# A minibinder at the edge of a SecA strand

The starting design is a 63-residue minibinder that lays a small sheet and a helix against part of SecA, the preprotein translocase subunit, from Actinomycetes. All structures and outcomes here are computed predictions, and none has been checked by experiment.

Target sequence: MRDPEKNHLRWVMDHPEEKLLDALARLHAAGTSSLGEGTRLVGSFRAHGLVVPVWDLPSGMGADDVAKPAAAFAERLATALATDAPLTPEERRARGGLTNRQVTLS

Starting binder: PEVKPIKTINFKNYRVVILRLTDPNGTSNKILVLTPTNDDAKDLTDEEAAELVEIALEAAKEQ

The two are predicted to dock like this:
């Protein structure tokens, strides 16, 4: 059972949902959605009106290791949030993947 | 942006470290790192995941 040994990162992001999903999709399609080697953005869920993207982390990567990659990711996200262009086909496909894993608090 | 751990809790079969990310504009986000505490750790249900987010949001208010 490899999944129980994997670490997970969940990032509660306070940005308007549609712009946030577009920005995440742009980063994912560009191959820049990772939080460092061995990590992977796997989707997002919705809780309390907020979108929460989720990454898988390798088992050796813990909280002490995420500060620098997260700070760098936040800078890339800010740039992507400022982008007004329509999504490309690759970006729209990436956005679909993120919303297919959305969960709403019942 | 500055990233600091603000709280560590046990939630279900996970040790959860809650970090605050603050950018220069004062925007603050919460990052949760979940580490399984044993081999029996199961994926959180949708309800459990939402509950953990609520806990993280409350922890940020304890500044």
């Amino acid at each position: 059972m490899r999944d129980p040994e994997k670490n997970h990162l969940r990032w509660v992001m306070d940005h308007p949902e549609e712009k946030l999903l577009d920005a995440l999709a742009r980063l994912h399609a560009a191959g820049t959605s990772s939080l460092g080697e061995g990590t992977r953005l796997v989707g997002s869920f919705r809780a309390h009106g907020l979108v929460v993207p989720v990454w898988d982390l390798p088992s050796g990567m813990g909280a002490d290791d995420v500060a620098k990659p997260a700070a760098a990711f936040a800078e890339r996200l800010a740039t992507a949030l400022a982008t007004d262009a329509p999504l490309t086909p690759e970006e729209r496909r990436a956005r679909g993947g993120l919303t297919n894993r959305q969960v709403t608090l019942s | 942006p500055e990233v600091k751990p603000i709280k560590t809790i046990n939630f279900k079969n996970y040790r959860v470290v809650i970090l605050r990310l603050t950018d220069p504009n004062g925007t603050s986000n919460k990052i949760l790192v979940l580490t399984p505490t044993n081999d029996d750790a199961k994926d959180l249900t949708d309800e459990e995941a939402a509950e953990l987010v609520e806990i993280a949001l409350e922890a940020a208010k304890e500044q």

The binder's third strand pairs with a target strand: K30, L32 and L34 form backbone hydrogen bonds with target V12, R10 and H8, respectively. On one side, binder V3, V17, L19 and L21 meet a target helix between A63 and A74. On the other, the binder's helix rests against target F45, A47 and H48.

Each candidate is built on the working design, the best so far, and compared with it. Changes carry forward only when the candidate beats it.

## The sheet and its neighbours

Can L21F with K30L be regarded as beneficial for engaging the target? Yes, the pair is predicted to help, and both changes enter the working design. In the second strand, F21 keeps leucine's contacts with target W11, A70 and A74 and adds A71. L30 retains the backbone bond and packing with target V12. Better nonpolar coverage may explain the gain, though neither change can be credited alone.

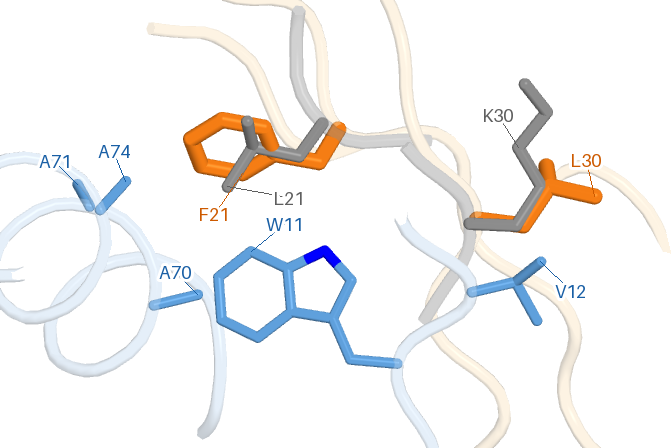
L21F and K30L beside target W11, V12, A70, A71 and A74, with old side chains gray, new ones orange and target residues blue. In every panel, a dashed line is a polar contact in that particular model; the text follows the consensus of the predictions, so the two can differ.

Does the F21L and T35I variant hold the target more tightly? Seemingly not; its predicted grip stays similar. L21 gives up target A71, while I35 touches target N7 as threonine does. This suggests that phenylalanine is not essential at position 21.

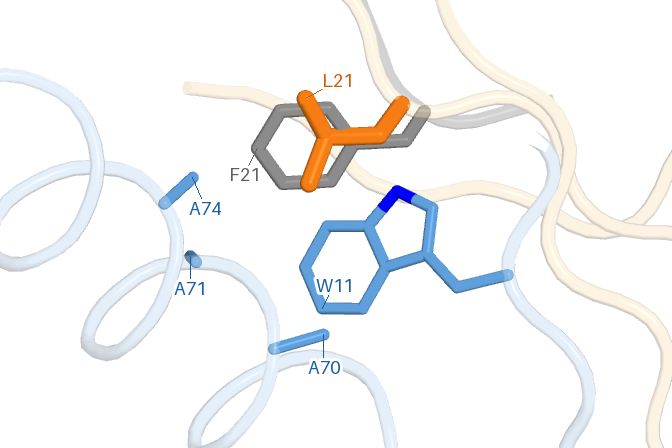
F21L beside target W11, A70, A71 and A74.

What is the expected affinity change for N29P with L32E? A decrease. Both lie in the pairing strand, where P29 now rests on target D14 and E32 keeps the backbone bond to target R10 without forming a salt bridge. Proline generally suits strands poorly, and glutamate removes nonpolar surface, so either could be responsible.

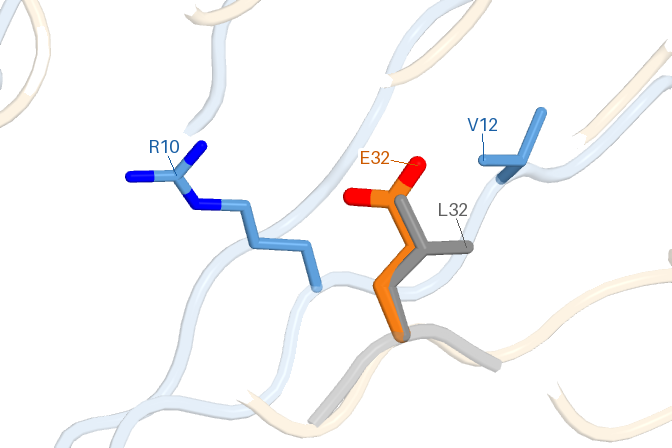
L32E beside target R10 and V12.

Is N29W with L32Y better, worse or the same for binding? Far worse, the model predicts. W29 reaches target H15 and Y32 leans on target R10, but binder V53 loses target V12 and binder A50 loses target A47. One reading is that a ring at position 32 crowds the space where the binder's helix approaches.

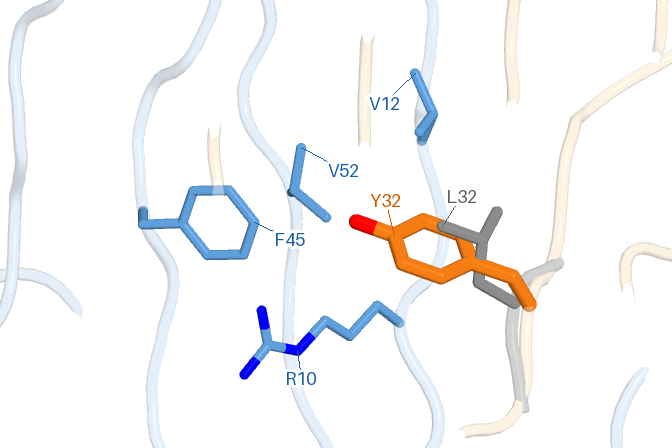
L32Y among target R10, V12, F45 and V52.

Would Y14Q with V33Y improve, impair or maintain binding? The pair likely maintains it, by prediction. Y33 hydrogen-bonds to target N7 and the M61 backbone and reaches target L57, but gives up valine's contact with target L9. In the second strand, Q14 loses tyrosine's contact with target H8. Gains and losses may cancel.

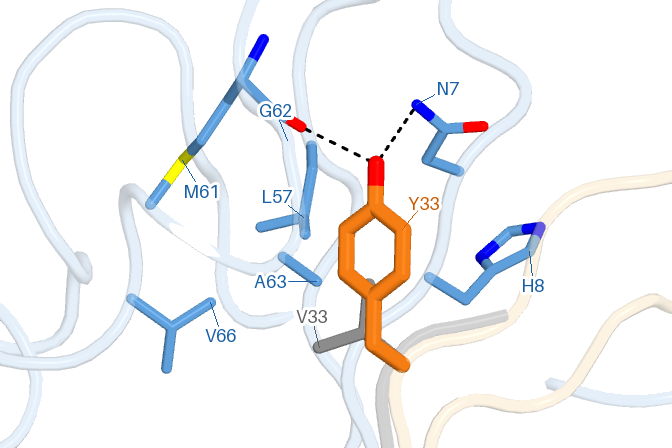
V33Y among target N7, L57, M61, G62 and A63.

Is I31V with L32W likely to harm binding? Yes, the predicted harm is large. V31 still touches target L9 and W11. W32 presses against target R10 and V12, while binder L30 and V53 both lose their packing on V12, as though the bulky indole displaces its neighbours.

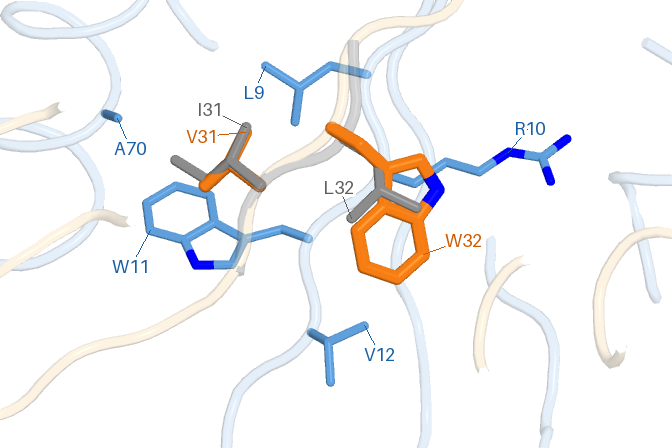
L32W and I31V beside target L9, R10, W11 and V12.

## The flanks of the paired strands

Can F21W with E54P be considered beneficial? No, the pair is computed to be detrimental. W21 loses target A70 despite its larger ring. P54 still touches target H48, but neighbouring V53 no longer does. Proline may distort the binder's helix, or tryptophan may fit poorly against the target's.

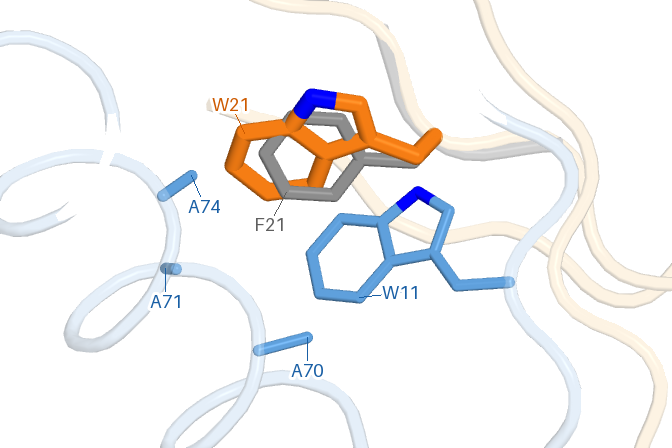
F21W beside target W11, A70, A71 and A74.

Does N29S with A49D give a tighter hold? Seemingly yes; predicted binding improves, and both changes join the working design. Where asparagine only grazes the target, S29 hydrogen-bonds to target W11 and contacts M13. On the binder's helix, D49 keeps alanine's contact with target F45 and adds a salt bridge to target R10. Both short polar side chains find complementary partners, and either or both may supply the gain.

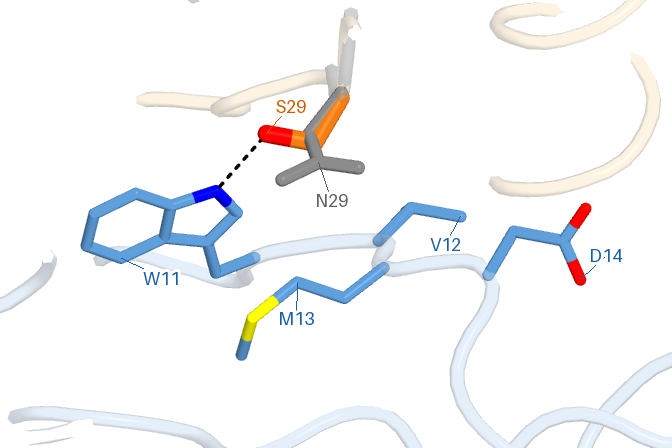
N29S beside target W11, V12, M13 and D14.

How is affinity expected to change with L32F and L44E? It falls sharply. F32 adds packing against target R10 and V12, and loop residue 44 goes from brushing R10 to forming a salt bridge with it. Binder S29 loses target M13, and binder D39 loses a backbone hydrogen bond to target R2. These contacts hardly explain so large a fall, but an aromatic at position 32 again accompanies one.

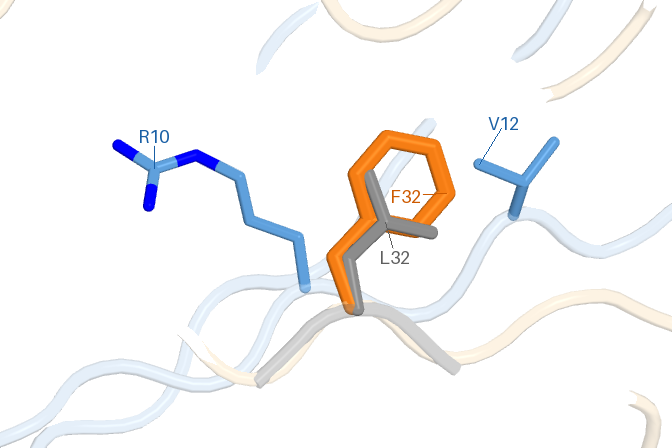
L32F beside target R10 and V12.

## The loops and strand ends

Is the N25R and E47R variant better than the working design, worse or the same? About the same in predicted binding. Neither loop position 25 nor helix position 47 has a lasting target contact before or after, so the new positive charges appear to find no partner.

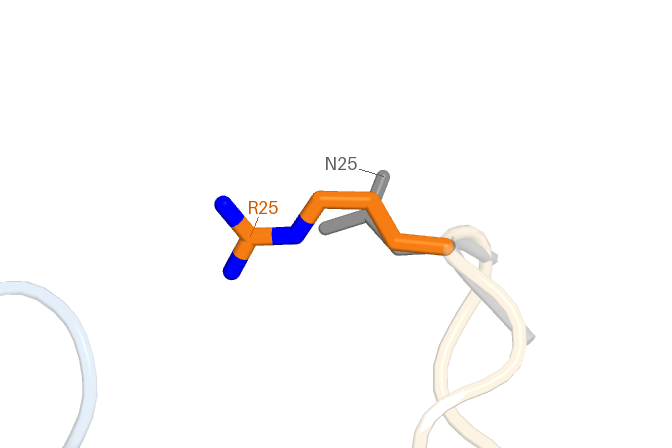
N25R, with no target residue near enough to be drawn.

Should T27R with T35K improve, impair or maintain binding? The model expects it to be maintained. At opposite ends of the third strand, position 27 still lacks a stable contact, and K35 takes over threonine's contact with target N7. A salt bridge appears between binder D46 and target R101 without evident benefit.

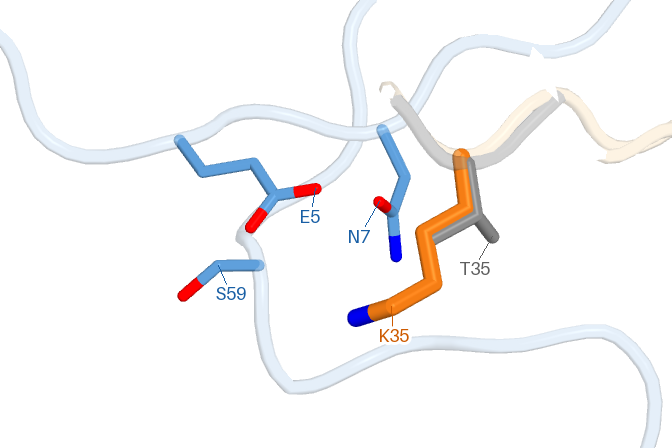
T35K beside target E5, N7 and S59.

Is L34F with D39F likely to be harmful? Yes, predicted binding is much worse, and the binder shifts on the target. F34 bonds to the backbone of target V12 instead of H8 and lies against W11 and A70. Loop residue 39 loses its bond to target R2, and binder Y14 and T35 lose their contacts too. The original strand alignment seems unable to accommodate this pair.

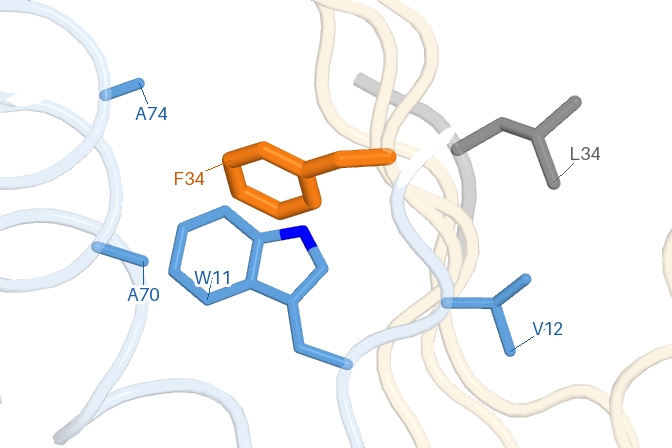
L34F beside target W11, V12, A70 and A74, with the old binder overlaid on the new pose.

## The pairing strand and the binder's helix

Can S29A with I31T be regarded as helpful? No, the modelled effect is detrimental. A29 still touches target M13 but has no hydroxyl to bond with target W11. T31, smaller and more polar than isoleucine, keeps target L9 but also lets go of W11. Loosening the hold on this tryptophan plausibly accounts for the loss.

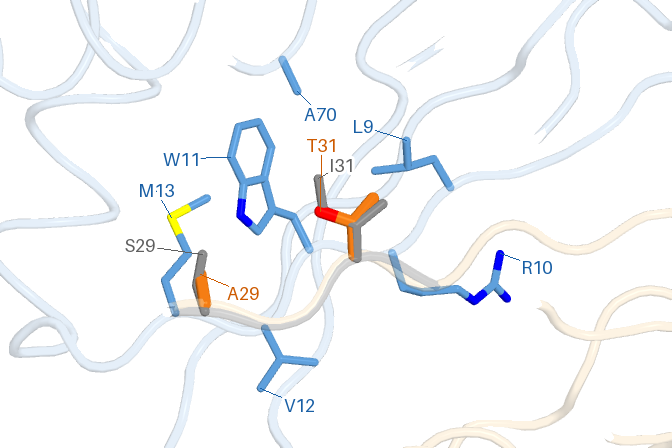
I31T and S29A beside target L9, W11 and M13.

Does the Y14H and D46Q variant grip more tightly? Seemingly not; its computed hold is similar. H14 loses the contact with target H8, and Q46 in the helix loses a faint one with target R101. Both contacts appear dispensable.

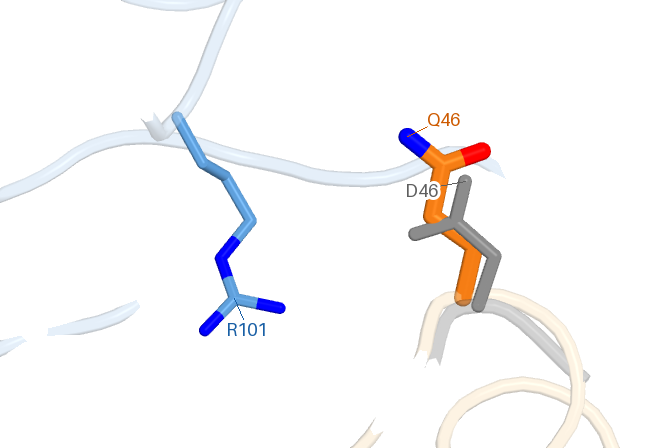
D46Q near target R101.

What affinity change is expected from V53I with E54L? None to speak of. I53 meets the same target residues as valine, namely V12, F45, A47 and H48, and L54 rests on H48 as glutamate does. The added nonpolar surface on the helix reaches no new partner.

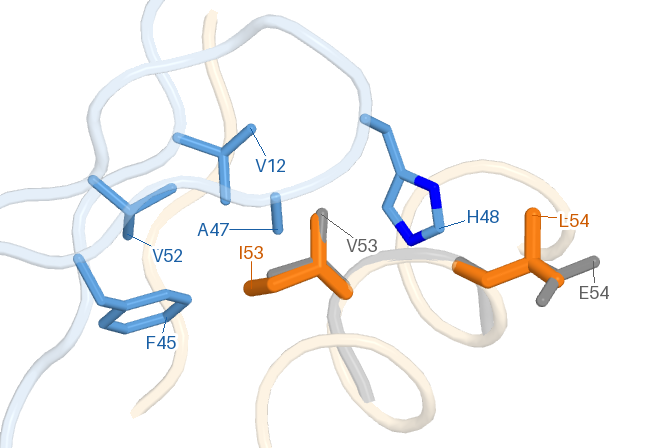
V53I and E54L among target V12, F45, A47 and H48.

Does L34Y with D39Q bind better, worse or the same? Worse, according to the prediction. Y34 keeps the backbone bond to target H8 and the packing with H8 and R10, while position 39 moves its backbone hydrogen bond from target R2 to E5. The contacts offer no clear cause, though this is again a ring at 34 paired with loss of the aspartate at 39.

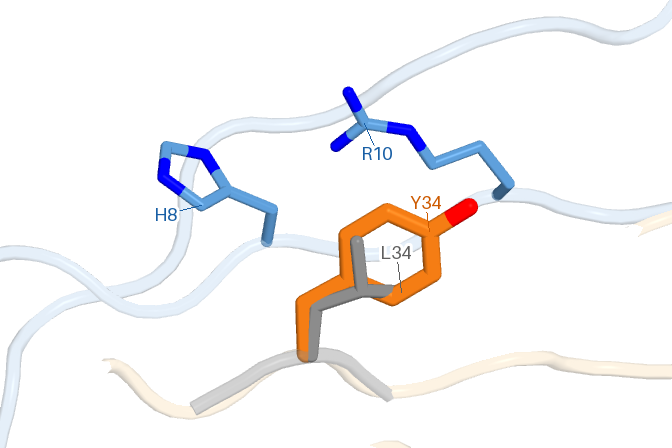
L34Y beside target H8 and R10.

Would F21L with L57W improve, impair or maintain binding? It is predicted to maintain it. Further along the binder's helix, W57 spreads over target V12, H48 and L50, where leucine only skims V12. Meanwhile binder L21 loses target A71 and binder V53 loses target A47, which may offset the added surface.

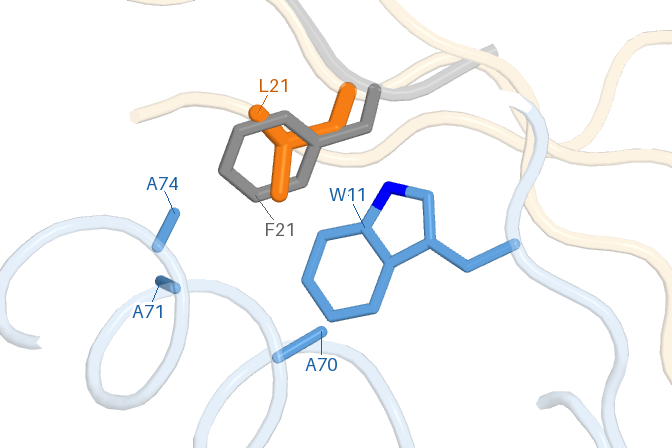
F21L beside target W11, A70, A71 and A74.

Is D46Q with E54S likely to hurt binding? No, the predicted effect is neutral. Position 46 remains at the fringe of target R101, and the shorter S54 nearly lets go of target H48. Neither original acidic side chain seems to contribute much.

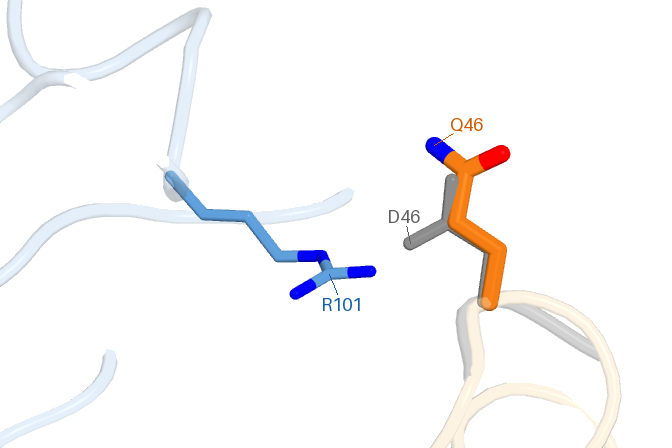
D46Q near target R101.

## What this target wants from a binder

The best design overall carries L21F, K30L, N29S and A49D. It is predicted to bind better than the start, and its interface is modelled with confidence.

Final binder: PEVKPIKTINFKNYRVVILRFTDPNGTSSLILVLTPTNDDAKDLTDEEDAELVEIALEAAKEQ

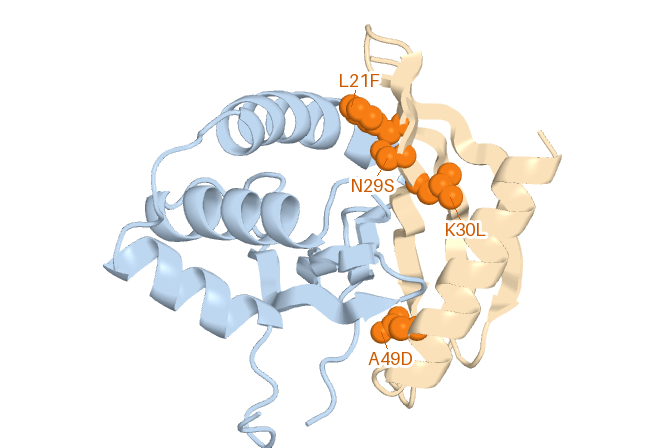
The whole final complex, with the target pale blue, the binder pale orange and side chains that differ from the start as orange spheres.

The predictions favor a binder strand whose positions 30, 32 and 34 pair with the backbone of target V12, R10 and H8, with leucine at all three in the best design. Around target W11 they favor a small hydrogen-bonding serine at binder position 29, a nonpolar isoleucine at 31, and phenylalanine or leucine at 21. On the binder's helix, they favor aspartate at 49 facing target R10, and valine or isoleucine at 53 against target V12, F45, A47 and H48.

Because the changes come in pairs, these preferences are inferences. The most consistent warning is against aromatics at binder position 32, all of which accompany large predicted losses. Glutamate there is also suspect, as are rings at 34 combined with replacement of D39, proline at 29 or 54, and tryptophan at 21 or 29. Binder positions 14, 25, 27, 35, 46 and 47 tolerate the changes tried, and larger rings at 33 or 57 add contacts without a net predicted gain. Overall, the models favor compact side chains that preserve the strand pairing and match nearby polar groups over extra bulk.